Target, a DUF1330 domain-containing protein from Gammaproteobacteria: MAVIMVSTLKVKDWDLLAEYRKGAGPIVRGHGGELLGRSNAPECLHGTPADSVVLFRFPSREAVDVWLNDPEYAKLKPLRDRAADITLLVIDAPAP

Starting design, a 93-residue minibinder: SLDQALRRVFVIAAEMAEDEEAAARAIRRVLRRARREGRAEEILRLFEEVARDYAERFPYFGFGGEEEELSAEEFLRRFDERYGDVVDEVLRQ

Folding the sequences together gives this model.
């Protein structure tokens, strides 16, 4: 039932991204998001590079939707979009 | 842009404060790209100005995994203590 949310970013403004993340981090954690890893300089071994990659574990696929529809998070979406071009992906987390 | 490379470096330093070796590797990768693009001297000239602007926006993040209120001068001093050798290695001839 747990899922992993993968975020890849092409960053337009690093200050705005840091501002966004300061606001968004507590909200993601409030929905049960657990940071598994982040890099602001991922090593691209092949293909199209990303500027930043973030991985969160969520307790369920539904928790991701609840987070995405949170009115407090919605206030941050204009800042998010000014900061970066973001792709959000969800995959099933393997059982432990 | 060039000032964005510096801002990226400062974001890395702040967000990876608990793992200095990983932060240093990431910073080195960013700075090596800026050097390949011929921007090393511009980065060095802009360093204090961009660091001051960054610190004014984010006075509550810290080095070492703690939130601390830092002046621009204190931010620069802690950055130089931890990553000054990396900056020298990559950007100075």
């Amino acid at each position: 039932m747990a899922v992993i949310m993968v975020s890849t970013l092409k960053v337009k403004d690093w200050d705005l991204l840091a501002e966004y993340r300061k606001g968004a981090g507590p909200i993601v954690r409030g929905h049960g998001g657990e940071l598994l890893g982040r890099s602001n300089a991922p090593e691209c071994l092949h293909g199209t590079p990303a500027d930043s990659v973030v991985l969160f574990r969520f307790p369920s696929r539904e928790a991701v939707d609840v987070w995405l529809n949170d009115p407090e998070y919605a206030k941050l979406k204009p800042l998010r979009d000014r900061a970066a071009d973001i792709t959000l992906l969800v995959i099933d987390a393997p059982a432990p | 842009s060039l000032d964005q490379a510096l801002r990226r470096v400062f974001v890395i330093a702040a967000e990876m404060a608990e793992d200095e070796e990983a932060a240093a590797r990431a910073i080195r990768r960013v700075l090596r790209r800026a050097r390949r693009e011929g921007r090393a001297e511009e980065i060095l000239r802009l360093f204090e100005e961009v660091a001051r602007d960054y610190a004014e926006r984010f006075p509550y993040f810290g080095f070492g995994g703690e939130e601390e209120e830092l002046s621009a001068e204190e931010f620069l001093r802690r950055f130089d203590e931890r990553y000054g050798d990396v900056v020298d290695e990559v950007l100075r001839q």

The site on the target spans a helical stretch bearing Trp14, Asp15, Arg21 and Arg29, strand residues including Arg38 and Asp51, and a loop from Asn40 to Glu43. At the start, the binder's first helix sets Gln4, Arg8 and Val11 against target Trp14, while its Glu15 forms salt bridges with target Arg21 and Arg38. Binder Arg7 and Arg57 pair with target Asp15. All structures and effects on binding here are computed, and none has been tested by experiment.

Q: Is predicted binding impaired by changing the binder's arginine 8 to valine and phenylalanine 58 to tyrosine?

A: Yes, impaired, so the starting design stays. Arg8 lies against target Trp14, hydrogen-bonds to the backbones of Asn40 and Asp51, and pairs with Asp51's charge. The binder's loop residue Phe58 rests on target Asp15, Ala18 and Glu19. The mutant cannot be placed reliably, leaving its contacts unknown. Valine lacks arginine's reach and polar tip, but either replacement could be responsible.

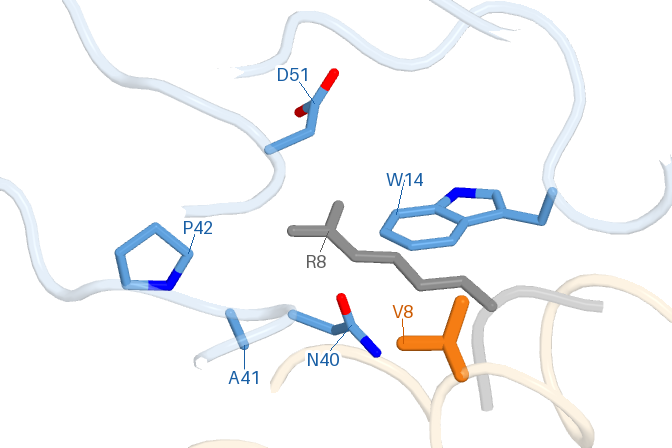
Arginine 8 to valine, with the old side chain gray, the new one orange, and target residues including Trp14, Asn40 and Asp51 blue. Here and below, any dashes link polar atoms that lie close in one sampled model; the text follows the consensus of the predictions, so the two can differ.

Q: Does changing aspartate 80 to glycine favour modelled binding or disfavour it?

A: It favours it greatly, and this mutant becomes the best design so far. Position 80, in the fourth helix, has no lasting target contact before or after. Elsewhere, binder Glu15 trades its salt bridge with target Arg38 for a backbone hydrogen bond, binder Glu18 takes up that salt bridge, and binder Phe63 settles against target Arg21. The benefit appears indirect, perhaps through a shift in how the binder sits.

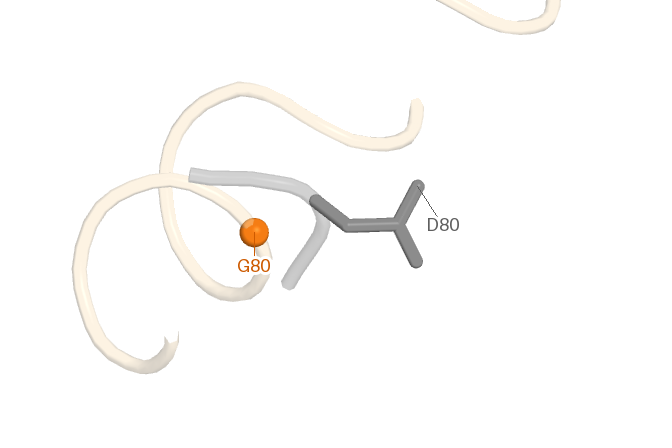
Aspartate 80 to glycine, with no target residue near enough to show.

Q: Is it correct to say that changing methionine 16 to glutamine, glycine 64 to methionine and glutamate 66 to aspartate improves predicted binding?

A: Correct; the mutant outperforms the best design so far, and all three loop replacements are kept. Met64 retains glycine's backbone hydrogen bond to target Arg29 and adds packing against Arg21, Ala24, Gly25 and Phe56. Position 16 still only grazes the target, Asp66 gives up the salt bridge to target Arg29, and binder Phe63 leaves target Phe56. Covering a largely nonpolar patch with methionine is a plausible benefit, though its share is not isolated.

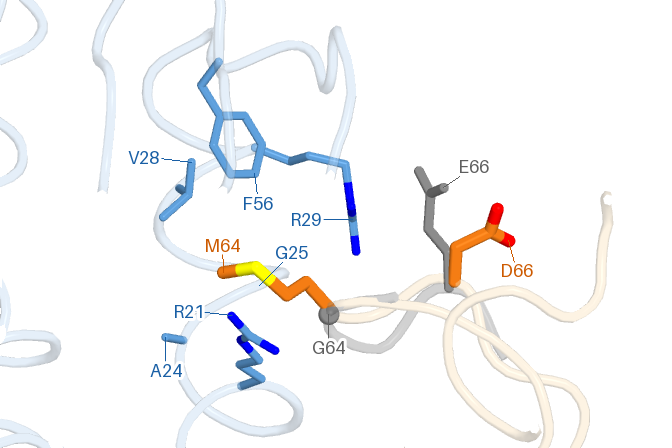
Glycine 64 to methionine and glutamate 66 to aspartate, beside target Arg21, Ala24, Gly25, Arg29 and Phe56.

Q: Is computed binding impaired by changing the binder's alanine 24 to serine?

A: Yes, impaired, and alanine stays. Neither residue holds a target contact from this spot in the second helix. Yet the binder loses Glu18's salt bridge to target Arg38, Phe63's packing with target Val54 and Met64's with target Ala24. Serine suits helices less well than alanine, which may unsettle the fold.

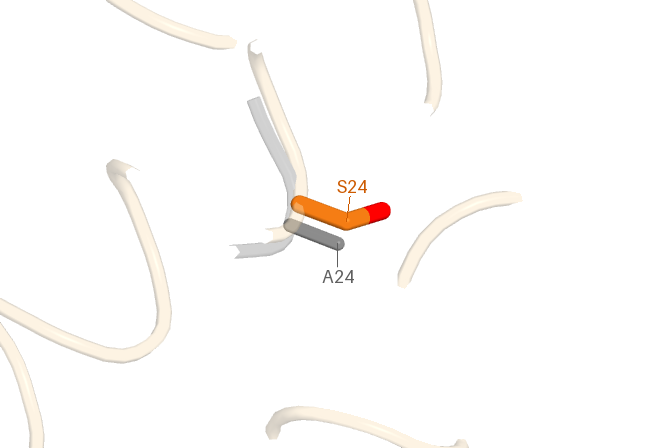
Alanine 24 to serine, with no target residue in range.

Q: Does changing phenylalanine 58 to tyrosine and methionine 64 to aspartate favour predicted binding or disfavour it?

A: It strongly disfavours it, and both are dropped. Tyr58 preserves the old packing and adds a hydrogen bond to the backbone of target Asp15. Asp64 loses all of methionine's contacts, and binder Glu69 parts from target Lys22. A short, charged side chain at a nonpolar patch seems the likelier cause.

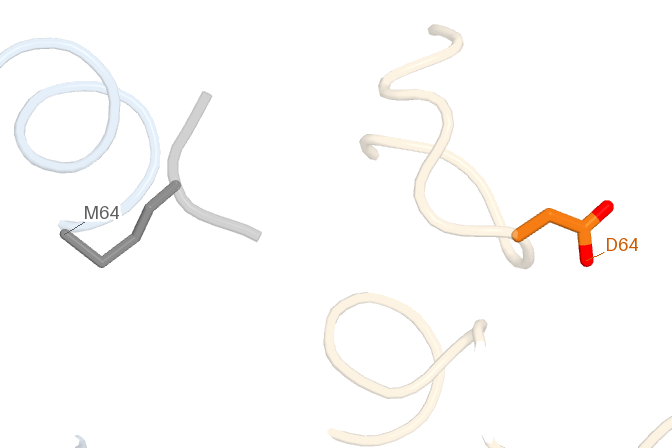
Methionine 64 to aspartate, with the old binder laid onto the new pose and no target residue close enough to draw.

Q: Is it correct to expect the leucine 44 to glutamate mutant to outperform the best design so far?

A: Incorrect; predicted performance is on par, and leucine stays. Neither side chain engages the target from this position in the third helix, which may be why the added charge is tolerated.

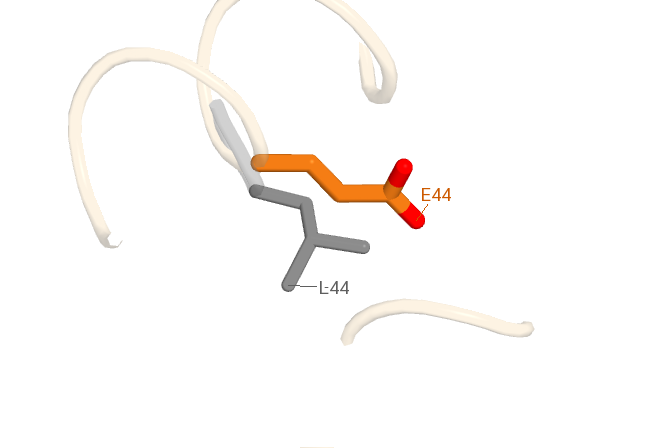
Leucine 44 to glutamate, with no target residue nearby to show.

Q: Is modelled binding impaired by changing leucine 70 to alanine?

A: Yes, severely, so leucine remains. This loop position makes no steady contact with the target in either form. Binder Glu15 replaces Glu18 in the salt bridge to target Arg38, and binder Arg29 loses its packing and salt bridge with target Glu43. Leucine's bulk may support the binder's own shape, but direct contacts do not explain the cost.

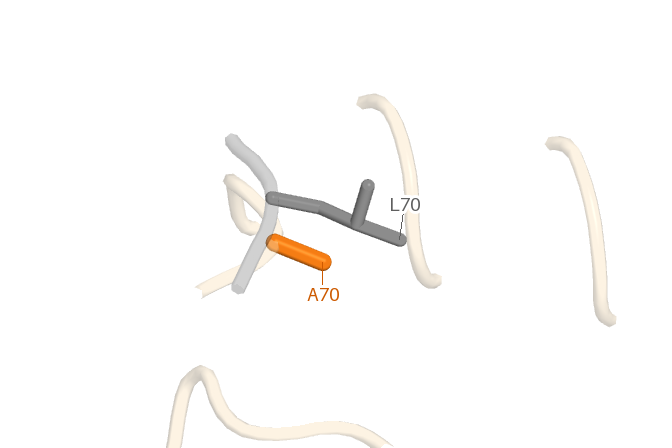
Leucine 70 to alanine, with no target residue within drawing distance.

Q: Does changing arginine 8 to methionine favour computed binding or disfavour it?

A: It disfavours it sharply, and arginine is retained. Methionine still leans on target Trp14, but cannot donate arginine's hydrogen bonds to the backbones of Asn40 and Asp51. Binder Phe58 also slips off target Glu19. As the only replacement, it suggests that nonpolar contact is not enough at position 8.

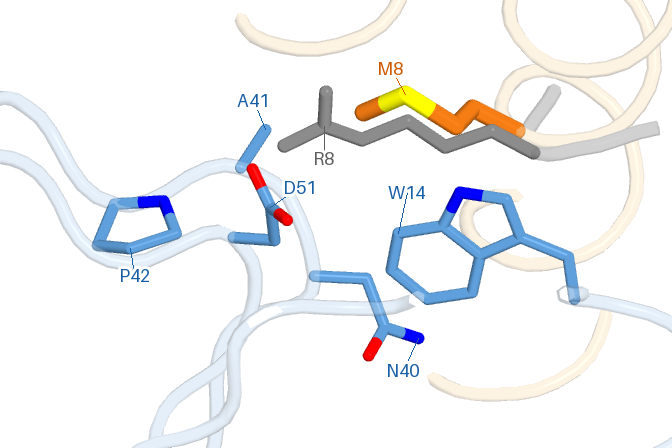
Arginine 8 to methionine, among target Trp14, Asn40 and Asp51.

Q: Is it correct to say that changing valine 30 to glutamate and glycine 38 to tyrosine gives better predicted binding?

A: Correct; the mutant outperforms the best design so far and takes its place. Position 30, in the second helix, only brushes target Ala41 before and after, and the binder's loop position 38 has no steady target contact. Elsewhere, binder Phe63 gains a backbone hydrogen bond to target Arg29, and binder Glu67 comes to rest on target Lys22. The gain looks indirect and cannot be assigned to either replacement.

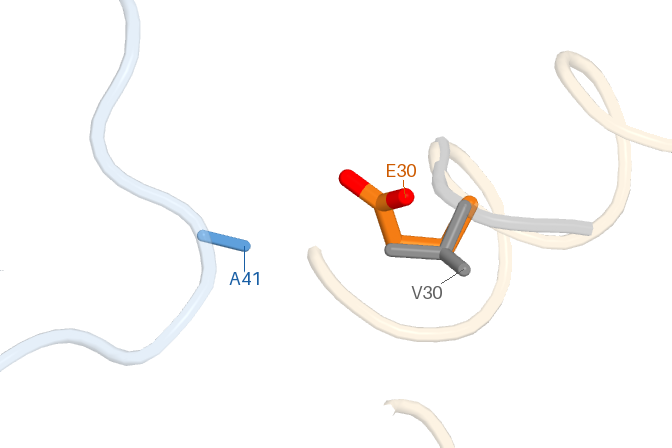
Valine 30 to glutamate, next to target Ala41.

Q: Is predicted binding impaired by changing methionine 64 to aspartate and glutamate 69 to aspartate?

A: Yes, heavily, and neither is kept. Asp69 maintains the salt bridge to target Lys22, but of methionine's partners Asp64 keeps only target Arg21. Binder Tyr60 loses its hydrogen bond to the backbone of target Ala18, and binder Phe63 lets go of target Arg21 and Arg29. Aspartate at 64 is again the suspect, although again it is not tested alone.

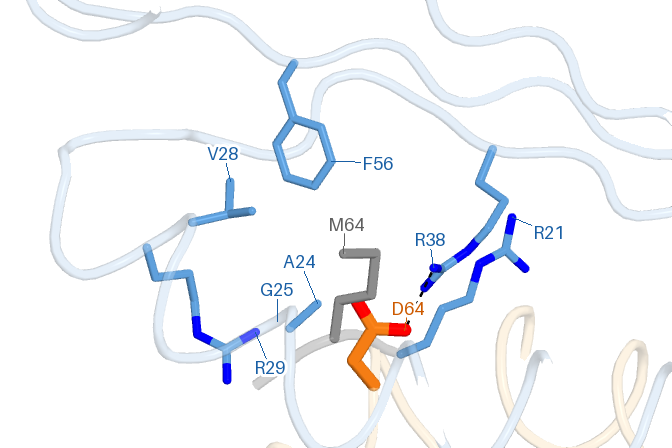
Methionine 64 to aspartate, with target Arg21, Ala24, Gly25, Arg29 and Phe56.

Q: Does changing glutamate 15 to aspartate, arginine 29 to leucine and tyrosine 54 to glutamate in the binder favour modelled binding or disfavour it?

A: It greatly disfavours it, and all three are discarded. Beforehand, Glu15 bonds with target Arg21, Arg38 and Asn40, binder Arg29 holds target Ala41 and Glu43, and Tyr54 skims target Asp15 and Ala18. No dependable arrangement emerges for the mutant. A shorter reach at 15, a lost charge at 29 and a new acid near target Asp15 could each contribute.

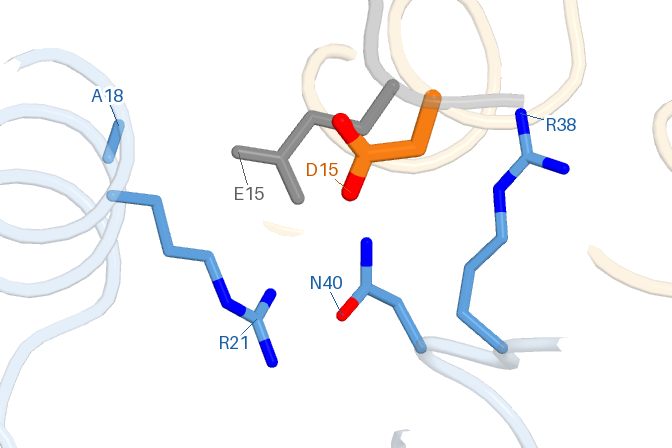
Glutamate 15 to aspartate, with the mutant laid onto the earlier design's pose beside target Ala18, Arg21, Arg38 and Asn40.

Q: Is it correct to expect the glutamine 4 to isoleucine mutant to outperform the best design so far?

A: Incorrect; it is predicted to underperform by a wide margin, so glutamine stays. Gln4 both lies against target Trp14 and hydrogen-bonds to its backbone. With isoleucine, the binder's placement is uncertain. Its branched, nonpolar side chain cannot form a hydrogen bond, which may leave this end of the first helix unanchored.

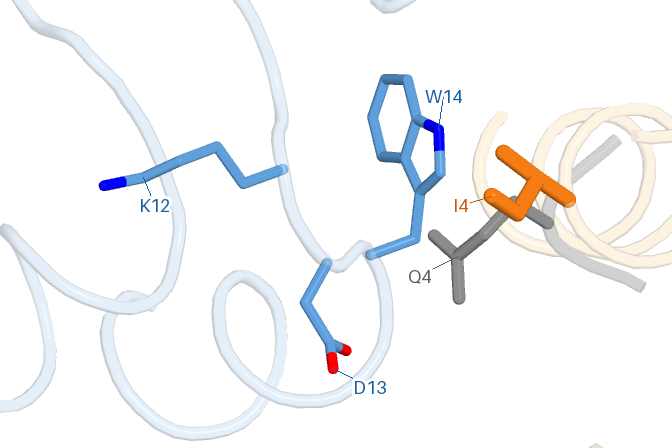
Glutamine 4 to isoleucine, near target Lys12, Asp13 and Trp14.

Q: Is computed binding impaired by changing glutamine 4 to serine and glutamate 67 to arginine?

A: Yes, greatly, and both are set aside. Serine is polar but apparently too short, losing the hydrogen bond and scarcely reaching target Trp14. Arg67 leaves target Lys22, possibly repelled by its charge, and merely grazes Ala18 and Arg21. Binder Val11 gains contact with target Asn40, but the binder loses Glu69's salt bridge to target Lys22 and Phe63's hydrogen bond to target Arg29.

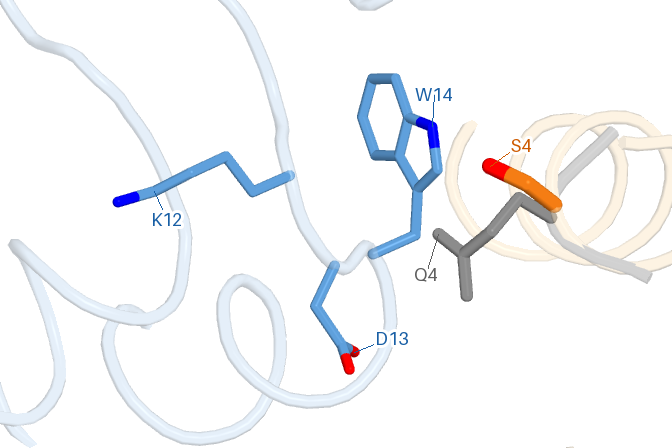
Glutamine 4 to serine, near target Lys12, Asp13 and Trp14.

Q: Does changing arginine 8 to methionine, tyrosine 54 to asparagine and phenylalanine 63 to glutamine favour predicted binding or disfavour it?

A: It strongly disfavours it, and none is carried forward. The mutant has no trustworthy placement from which to read contacts. It removes Arg8's hydrogen-bonding tip, the lightly engaged Tyr54 ring, and the Phe63 ring that nestles among target Arg21, Leu35, Arg38 and Val54. Methionine at 8 is already costly alone, so the effect of the other two is unclear.

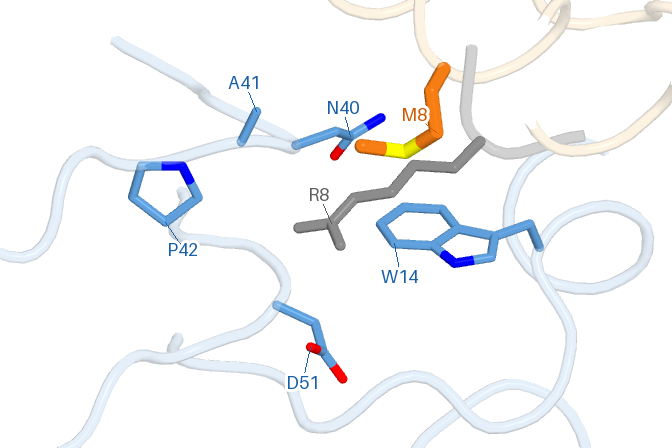
Arginine 8 to methionine, with target Trp14, Asn40, Ala41, Pro42 and Asp51.

Q: Is it correct to say that the arginine 8 to phenylalanine mutant outperforms the best design so far in modelled binding?

A: Incorrect; it falls far short, and arginine stays. The ring presses against target Trp14 and Asn40, but the hydrogen bonds to the target backbone disappear. Binder Arg29 also loses its hold on target Ala41 and Glu43. As with methionine, packing seems a poor substitute for arginine's polar bonds.

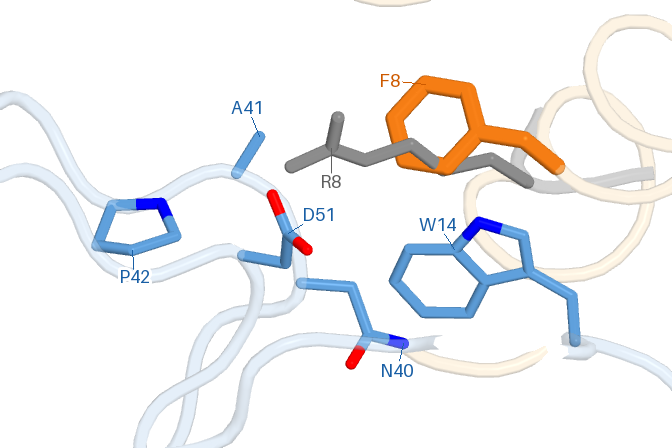
Arginine 8 to phenylalanine, among target Trp14, Asn40 and Asp51.

Q: Is predicted binding impaired by changing valine 11 to phenylalanine, alanine 17 to glutamine and glutamate 30 to isoleucine?

A: Yes, impaired, and the mutant is dropped. Phe11 extends valine's contact with target Trp14 to Leu17, Ala18, Arg21 and Asn40. In the binder's loop, Gln17 newly brushes target Arg38, while Ile30 loses the faint touch on target Ala41. Also gone are binder Gln16's hydrogen bond to the backbone of target Asn40, and the packing of binder Arg29 and Glu67 with target Glu43 and Lys22, respectively. These losses may outweigh the ring's added contacts, but no single replacement can be blamed.

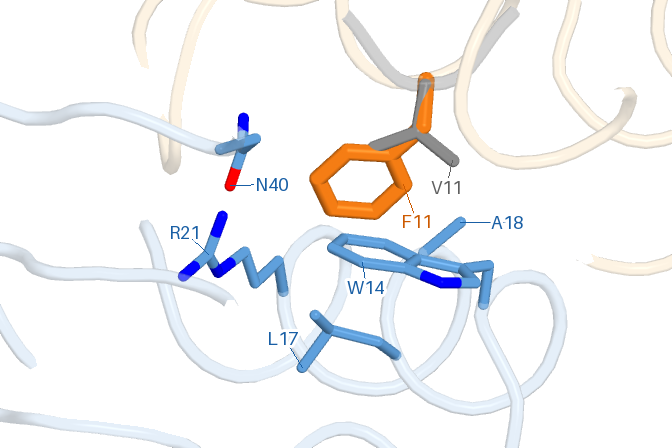
Valine 11 to phenylalanine, with target Trp14, Leu17, Ala18, Arg21 and Asn40.

Q: Does changing glutamate 15 to aspartate and arginine 57 to phenylalanine favour computed binding or disfavour it?

A: It disfavours it heavily, and neither is adopted. Binder Asp15 keeps glutamate's bonds to target Arg21, Arg38 and Asn40. Phe57, in the third helix, loses both the packing and the salt bridge with target Asp15, making it the likelier cause. Hydrogen bonds from binder Gln16, Tyr60 and Phe63 vanish too.

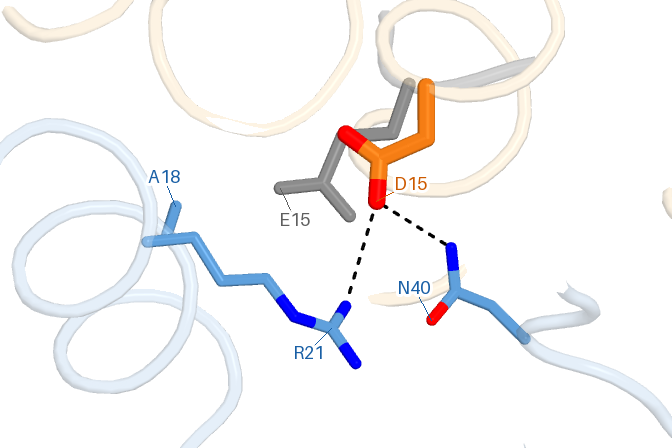
Glutamate 15 to aspartate, beside target Ala18, Arg21 and Asn40.

The best design overall, predicted to bind far better than the start, carries methionine 16 to glutamine, valine 30 to glutamate, glycine 38 to tyrosine, glycine 64 to methionine, glutamate 66 to aspartate and aspartate 80 to glycine. Its interface is modelled with confidence.

Final sequence: SLDQALRRVFVIAAEQAEDEEAAARAIRRELRRARREYRAEEILRLFEEVARDYAERFPYFGFMGDEEELSAEEFLRRFGERYGDVVDEVLRQ

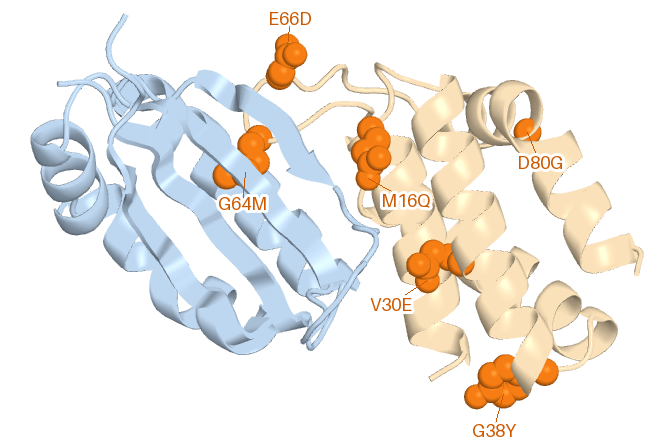
The whole final complex, with the target pale blue, the binder pale orange and side chains that differ from the start as orange spheres.

The predictions favour a binder that meets target Trp14 with long polar side chains able to pack and to hydrogen-bond with the target backbone. Gln4 and Arg8 do both, and have the clearest support from single replacements. The favoured design also matches charges: binder Arg7 and Arg57 with target Asp15, binder Glu15 with target Arg21, binder Arg29 with target Glu43, and binder Glu69 with target Lys22. Large nonpolar loop residues, Phe63 and Met64, cover the target surface around Arg21, Leu35, Val54 and Phe56, though the evidence for them comes from combined replacements.

The predictions argue against nonpolar replacements at 4 and 8 and, less certainly, against aspartate at 64 or removing the charge at 57. More contact is no guarantee of improvement, as the mutant containing Phe11 shows. Away from direct contact, they favour keeping the binder's Ala24 and Leu70 and placing glycine at 80, probably because these residues shape how the interface is presented.